Designing a minibinder for a Methanocella polyferredoxin

How can a small protein grip a surface where oily side chains sit among charged and polar ones? It must make contacts worth more than those both partners give up with water. Here the target is a 4(4Fe-4S) polyferredoxin from Methanocella, possibly one domain of it, and the binder has 64 residues. All structures and binding outcomes below come from computation, not measurement.

Target sequence: MARLTKNDNVCIHCHRCEAICTWAHESAFNPKRGRIIVDLEFPDVHKIRICIQCGRCADACPMDAFYQDFNLLTTSEQGIFRLDEDKCVGCGECVQVCPTNVLQFFPDIRMPRKCDFCLGEPQCVKYCPTHALSWALG

Starting binder: QYEVEVIFKSKILLKELVIYSGKNIIFTMPVDKKGPPIYWESERKITKIKLIDENGKEIIIPIN

Modelled complex:
């Protein structure tokens, strides 16, 4: 099973993961638009929110706009949940059910932005200076 | 909340990106990518963006 994991205790709150995530998906450096979120919770908690590929967003979608893509991980039988943007109507139901609260809805584009593990090469892991993020295929 | 957009007309290879709020560096990252737009939304006012190109030349973009 492909898995993105986090260790909040070693995160230095640099936001590089958010910035590179938007570069990889939106061709721009914009950490507020990341598909990974690094919170600073007063008084003390650096909390990394990541997608766990649980499929609750797919279950909640009234238009069945999420599908599992089995062609993205060459060494895993696990599918990645992805959004079919042509089916999305911008209702936001998926955001309400995300258990890690990482799925964000942006009104200017009227659809959610969901993590896809960078098709098996997570850039957030590559650019994390303290290795607070890890990737395993199995 | 503050928003900044920087668009380059040509592709340059960036080695480093640095974002300032006043005298404080609020973000820095080594970048090994060609000329992306920067769309930066921040809780803090952004006053300067510094880019370092492949030749080590600093490009300073003051933000009003």
């Amino acid at each position: 099973m492909a898995r993105l994991t986090k260790n909040d205790n070693v995160c230095i709150h640099c936001h590089r993961c958010e910035a590179i995530c938007t570069w990889a998906h939106e061709s721009a450096f914009n950490p507020k638009r990341g598909r990974i979120i690094v919170d600073l919770e007063f008084p003390d908690v650096h909390k990394i929110r990541i997608c766990i590929q649980c499929g609750r967003c797919a279950d909640a979608c009234p238009m069945d706009a999420f599908y599992q893509d089995f062609n993205l991980l060459t060494t895993s039988e696990q599918g990645i949940f992805r959004l079919d943007e042509d089916k999305c109507v911008g209702c936001g139901e998926c955001v309400q059910v995300c258990p890690t609260n990482v799925l964000q809805f942006f009104p200017d584009i009227r659809m959610p932005r969901k993590c896809d593990f960078c098709l098996g090469e997570p850039q957030c892991v590559k650019y994390c200076p303290t290795h607070a993020l890890s990737w395993a295929l199995g | 909340q503050y928003e900044v957009e920087v668009i380059f007309k040509s592709k340059i290879l960036l080695k480093e990106l640095v974002i300032y709020s006043g005298k404080n560096i609020i973000f820095t990252m080594p970048v090994d990518k060609k000329g992306p737009p920067i769309y930066w939304e921040s809780e803090r006012k952004i006053t300067k963006i510094k880019l370092i190109d492949e030749n080590g030349k600093e490009i300073i973009i003051p933000i009003n």

The starting binder, which has no reliably modelled position on the target, is the first running best. Each variant changes the running best and is compared with it.

1. Problem: Would methionine 29 to glutamate, in the binder's third strand, be an affinity-maturing change? Met29 has no dependable contacts yet. Solution: No, it erodes predicted affinity. The binder still cannot be placed reliably, so contacts offer no explanation.

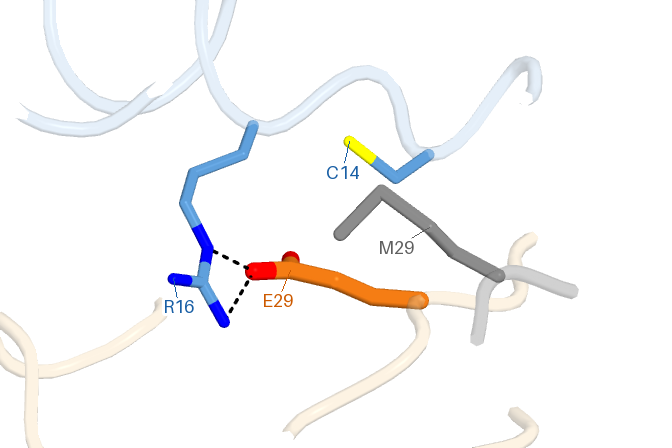
Methionine 29 to glutamate near target Cys14 and Arg16, with the old binder laid onto the new pose (old side chain gray, new orange, target residues blue). These views use one predicted model apiece and draw its polar contacts as dashes; a bond that most other predictions lack is treated as absent in the text.

2. Problem: The budget covers only variants that improve binding. Does glutamate 41 to glutamine, at a fourth-strand position without established contacts, qualify? Solution: It doesn't; predicted binding is flat. Gln41 rests against target Lys32, to no evident benefit.

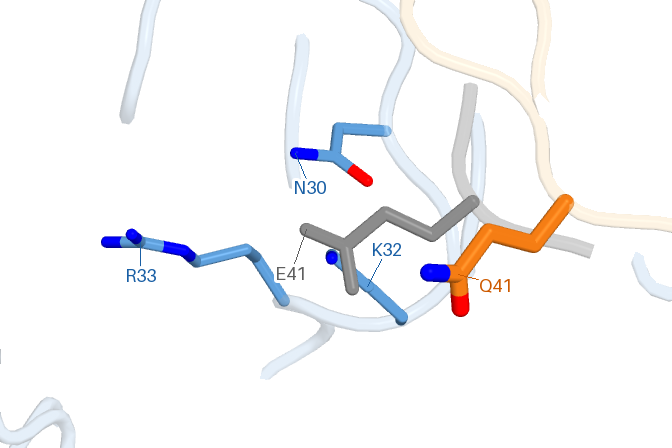
Glutamate 41 to glutamine, with target Asn30, Lys32 and Arg33.

3. Problem: Is proline 37 to glutamate, also in the fourth strand and without established contacts, a gain-of-binding variant? Solution: Yes, it gains predicted binding and becomes the running best. Glu37 makes backbone-to-backbone hydrogen bonds with target Ser27 and Phe29. Proline lacks an amide hydrogen, so replacing it probably helps the strand pair with this target loop.

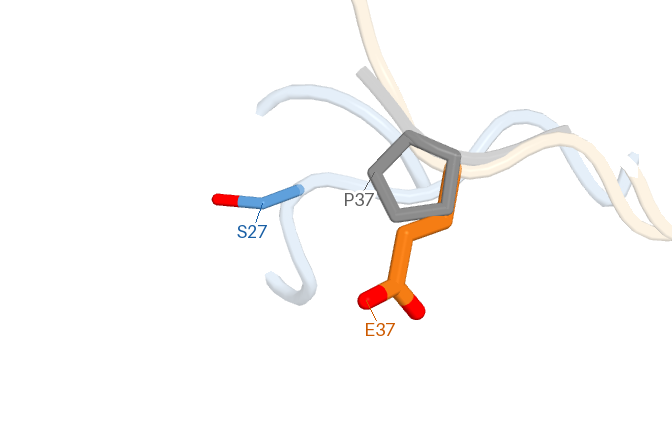
Proline 37 to glutamate, with target Ser27.

4. Problem: Third-strand Thr28 makes a backbone hydrogen bond to target Arg16. Would threonine 28 to glutamine mature affinity? Solution: No, computed affinity stays flat. Gln28 keeps the bond, and its longer side chain apparently adds nothing.

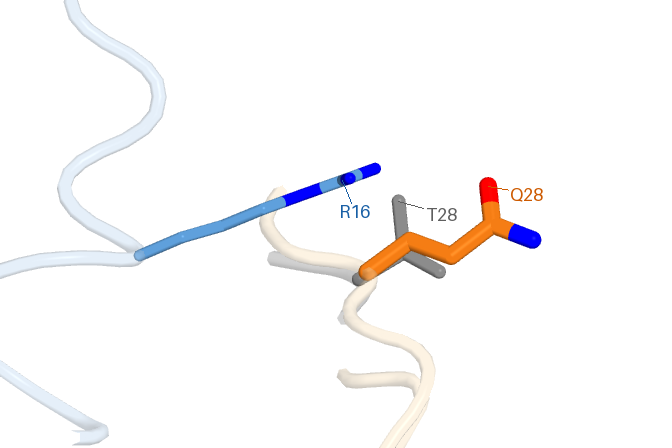
Threonine 28 to glutamine, with target Arg16.

5. Problem: Binder loop residue Val31 touches target Trp23, while Glu37 pairs with target Ser27 and Phe29. Does valine 31 to glutamate plus glutamate 37 to tryptophan merit the budget? Solution: It doesn't; predicted binding falls sharply. No reliable docking remains. A charge against target Trp23 may be costly, but neither change is isolated.

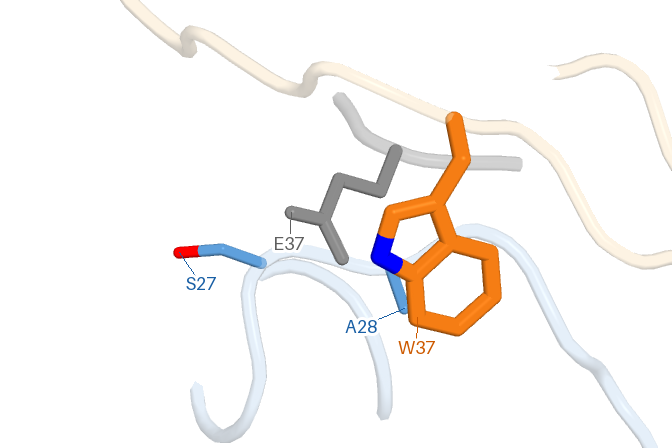
Glutamate 37 to tryptophan, with target Ser27 and Ala28.

6. Problem: Lys34, in the binder's loop, makes a backbone hydrogen bond to target Trp23. Does lysine 34 to isoleucine gain binding? Solution: No, it loses modelled binding. The binder's placement becomes uncertain, perhaps because branched isoleucine disfavors the loop shape behind that bond.

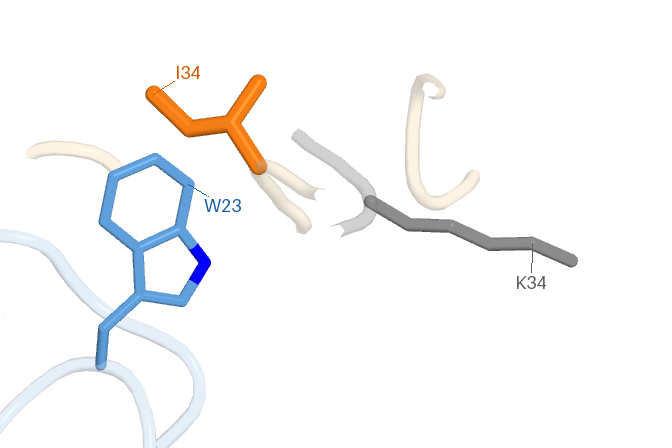
Lysine 34 to isoleucine near target Trp23, with the variant laid onto the earlier design's pose.

7. Problem: Fourth-strand Ile38 lies against target Phe29. Is isoleucine 38 to histidine affinity-maturing? Solution: No, it severely erodes predicted affinity. The complex loses its defined arrangement, suggesting that polar histidine is a poor substitute for hydrocarbon against this ring.

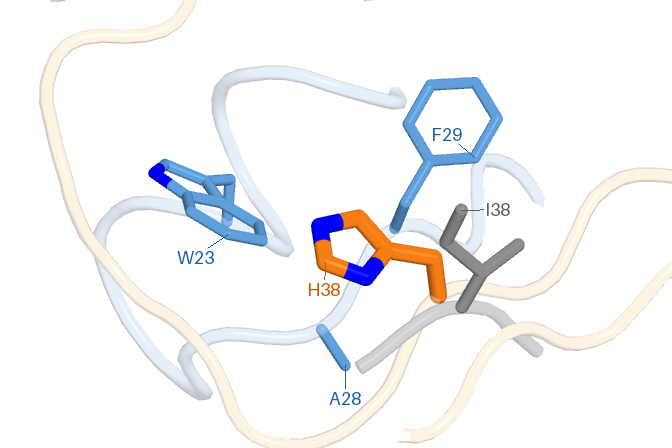
Isoleucine 38 to histidine, with target Trp23, Ala28 and Phe29.

8. Problem: Binder Met29 now touches target Arg16, Ile20, Trp23 and Tyr127, and binder Val31 shares Trp23. Does methionine 29 to glutamate plus valine 31 to leucine qualify as an improvement? Solution: It doesn't; computed binding drops steeply. No dependable contacts survive. Burying a carboxylate in a largely oily patch is the likely fault, as glutamate alone also hurt in variant 1, though leucine may contribute.

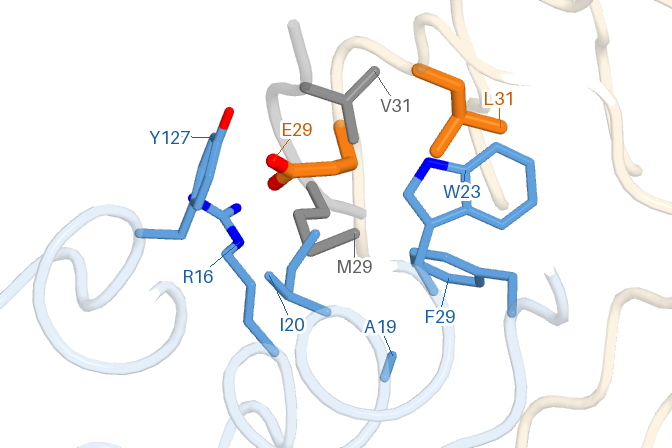
Methionine 29 to glutamate and valine 31 to leucine, with target Arg16, Ala19, Ile20, Trp23, Phe29 and Tyr127.

9. Problem: In the third strand, Phe27 meets target Arg16, Ala19 and Phe29, and binder Pro30 also meets Arg16. Is phenylalanine 27 to leucine plus proline 30 to alanine a gain-of-binding variant? Solution: No, it loses predicted binding. Docking becomes uncertain. Either a smaller contact surface or a looser backbone could be responsible.

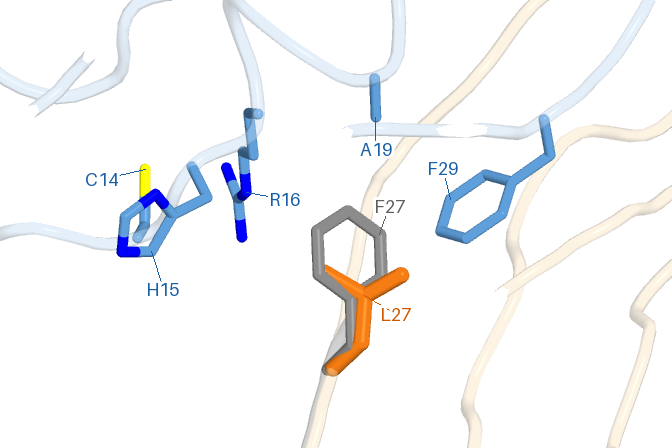
Phenylalanine 27 to leucine, with the variant laid onto the earlier design's pose beside target Cys14, His15, Arg16, Ala19 and Phe29.

10. Problem: Binder loop residue Asp32 makes a backbone hydrogen bond to target Tyr127, and Glu37 pairs with target Ser27 and Phe29. Would aspartate 32 to leucine plus glutamate 37 to tryptophan mature affinity? Solution: No, it erodes expected affinity. The binder has no settled position. Both variants carrying Trp37 suffer, but each includes another change that could be to blame.

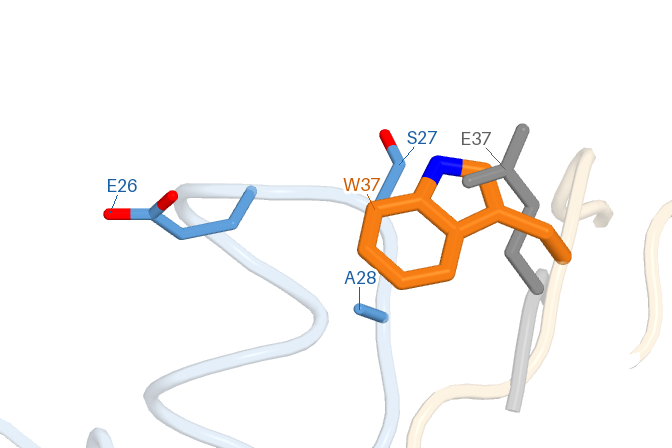
Glutamate 37 to tryptophan, with target Glu26, Ser27 and Ala28.

11. Problem: Lys33, in the binder's loop, leans on target Ile20 and Trp23. Does lysine 33 to valine earn a place in the budget? Solution: It does; predicted binding rises greatly, giving a new running best. Val33 contacts target Trp23 and Phe29, whose rings probably prefer a compact, uncharged neighbor. The gain comes although binder Pro36, Glu37 and Trp40 lose contacts with target Trp23, Ser27 and Phe29, respectively.

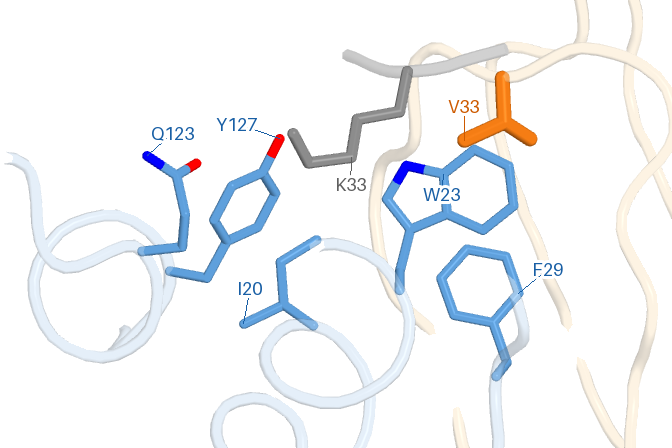
Lysine 33 to valine, with target Ile20, Trp23, Phe29, Gln123 and Tyr127.

12. Problem: Second-strand Leu17 touches target Phe29. Does leucine 17 to phenylalanine gain binding? Solution: No, it loses computed binding. Phe17 touches the same ring, so the contacts leave the loss unexplained.

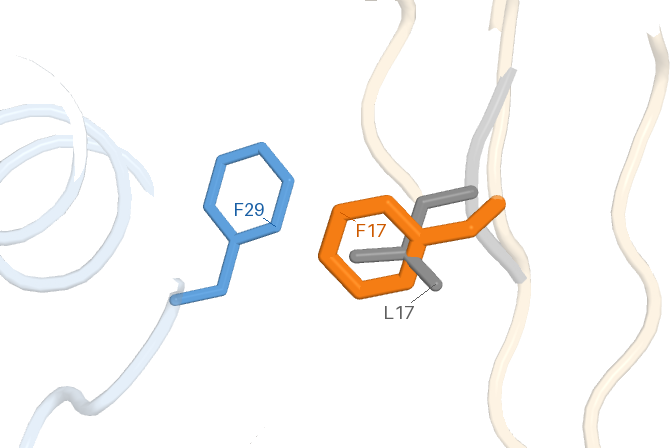
Leucine 17 to phenylalanine, with target Phe29.

13. Problem: Binder Thr28 still has its backbone hydrogen bond to target Arg16. Is threonine 28 to serine affinity-maturing? Solution: Yes, it matures predicted affinity and is carried forward. Ser28 makes the same bond. Shedding a methyl group while keeping the hydroxyl may ease the fit, though the contacts show no difference.

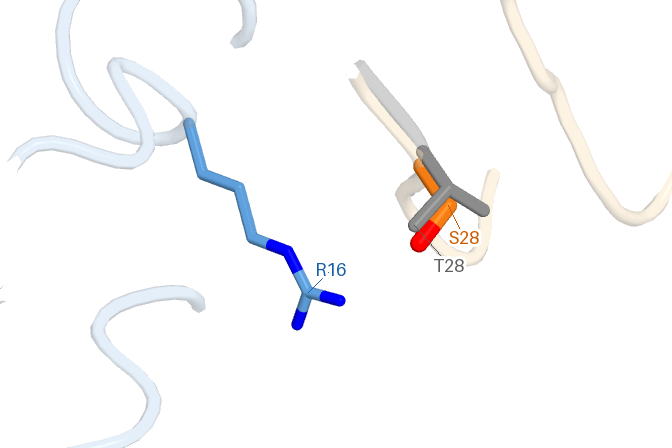
Threonine 28 to serine, with target Arg16.

14. Problem: Binder loop residue Gly35 has no lasting target contact, while fourth-strand Tyr39 touches target Ala28 and Asn30 and pairs with the backbone of target Phe29. Does glycine 35 to isoleucine plus tyrosine 39 to arginine qualify for the budget? Solution: It doesn't; modelled binding goes far down. Ile35 reaches target Trp23 and Phe29, while Arg39 keeps only the backbone bond. Binder Trp40 gains target Phe29, and Glu41 gains a hydrogen bond to target Asn30 and a salt bridge with target Arg33. However, binder Met29 loses target Ile20, and binder Val31 and Pro36 lose target Phe29. The lost packing may outweigh the additions.

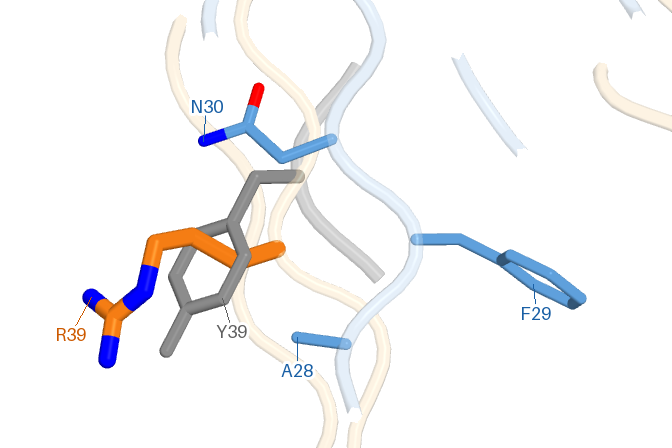
Tyrosine 39 to arginine, with target Ala28, Phe29 and Asn30.

15. Problem: Fourth-strand Pro36 rests on target Phe29, and Tyr39 engages target Ala28, Phe29 and Asn30. Is proline 36 to valine plus tyrosine 39 to arginine a gain-of-binding variant? Solution: No, predicted binding is neutral. Val36 keeps its partner, and Arg39 gives up only target Ala28. Binder Phe27, Pro30 and Trp40 pick up target His15, Tyr127 and Phe29, respectively, while binder Val33 leaves Phe29. Gains and losses may cancel.

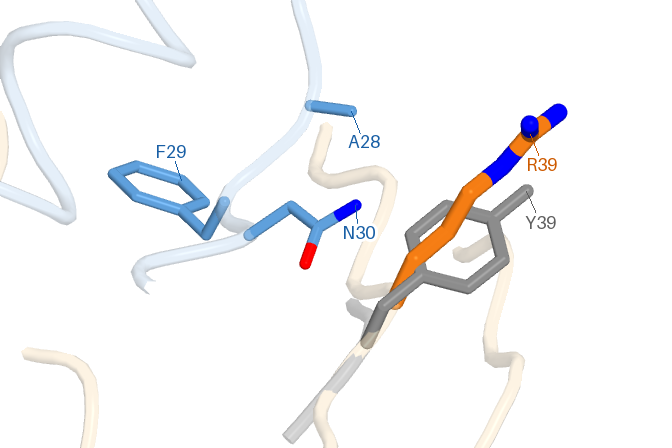
Tyrosine 39 to arginine, beside target Ala28, Phe29 and Asn30.

16. Problem: Binder Leu17 and Pro36 both touch target Phe29. Would leucine 17 to phenylalanine plus proline 36 to valine mature affinity? Solution: Yes, computed affinity matures, and both changes enter the running best. Both new residues contact target Phe29, which binder Val33 releases, and binder Met29 gains target Ala19. Since Phe17 alone hurt, Val36 may supply the benefit or help accommodate the ring, but it is not tested alone.

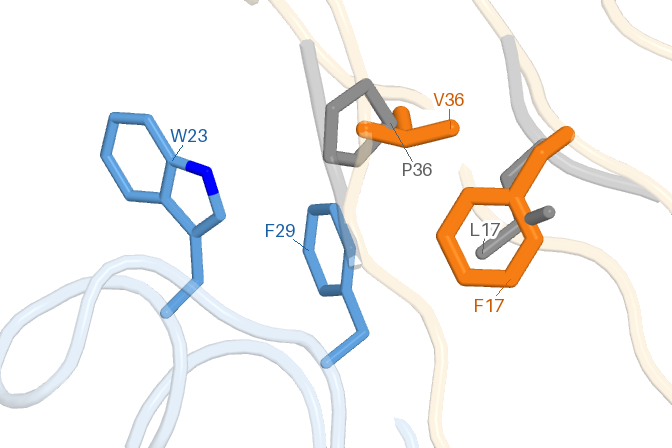
Proline 36 to valine and leucine 17 to phenylalanine, with target Trp23 and Phe29.

17. Problem: Second-strand Val18 makes no persistent target contact. Does valine 18 to isoleucine merit the budget? Solution: It doesn't; expected binding is flat. Ile18 presumably also lies out of the target's reach.

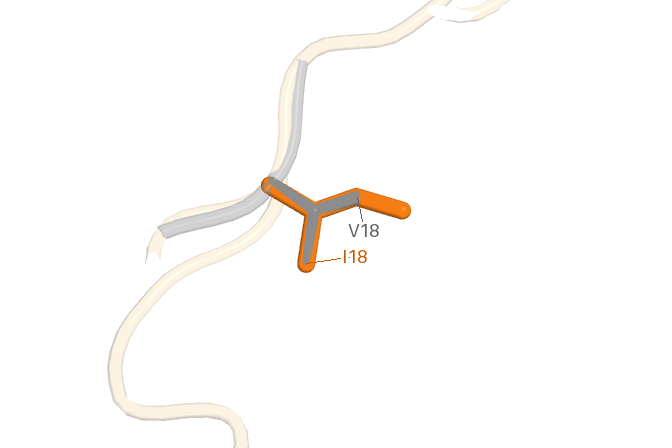
Valine 18 to isoleucine, with no target residue close enough to draw.

18. Problem: Binder Ser28 makes the backbone hydrogen bond to target Arg16. Does serine 28 to aspartate gain binding? Solution: No, it loses a great deal of predicted binding. Reliable docking disappears despite the nearby positive charge. Aspartate's poor fit to strand geometry may be why.

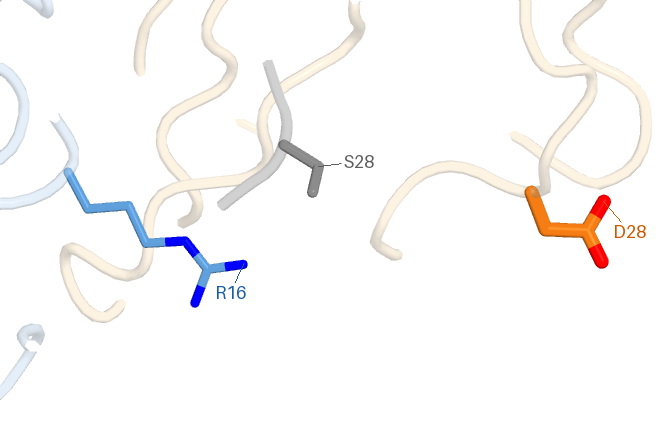
Serine 28 to aspartate near target Arg16, with the variant laid onto the earlier design's pose.

19. Problem: Would serine 28 to proline, at the same link to target Arg16, be affinity-maturing? Solution: No, it greatly erodes modelled affinity. The binder can no longer be placed with confidence. Proline restricts the backbone and removes its amide hydrogen, probably distorting the strand.

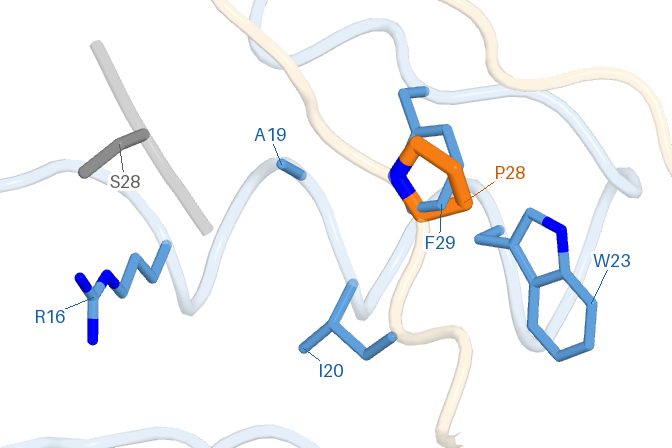
Serine 28 to proline, with the variant laid onto the earlier design's pose beside target Arg16, Ala19, Ile20, Trp23 and Phe29.

The overall best is variant 16, which carries Phe17, Ser28, Val33, Val36 and Glu37. Its interface is confidently modelled, and it is predicted to bind far better than the start.

Final binder: QYEVEVIFKSKILLKEFVIYSGKNIIFSMPVDVKGVEIYWESERKITKIKLIDENGKEIIIPIN

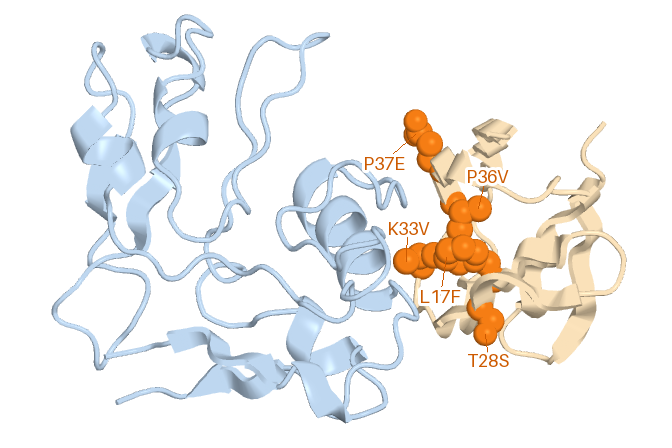
The final complex, with the target pale blue, the binder pale orange and side chains that differ from the start as orange spheres.

What does this target want? The predictions favor nonpolar side chains around target Phe29, supplied by binder Phe17, Met29, Val31, Val36 and Ile38, with compact Val33 against target Trp23. They also favor a strand that pairs with the backbone of target Phe29 through binder positions 37 and 39. Flexible, uncharged Met29 spans target Arg16, Ala19, Ile20 and Tyr127, while the binder's aromatic Phe27 and small Ser28 also engage Arg16. Binder Trp40 meets target Ala19 and Pro31, and Glu41 forms a salt bridge with target Lys32, though the value of these contacts is not isolated.

The predictions disfavor glutamate at binder position 29, histidine at 38, isoleucine at 34, aspartate at 28, and proline at 28 or 37. They also caution against adding bulk near target Phe29 without regard to neighbors, since Phe17 is favored only in company with Val36.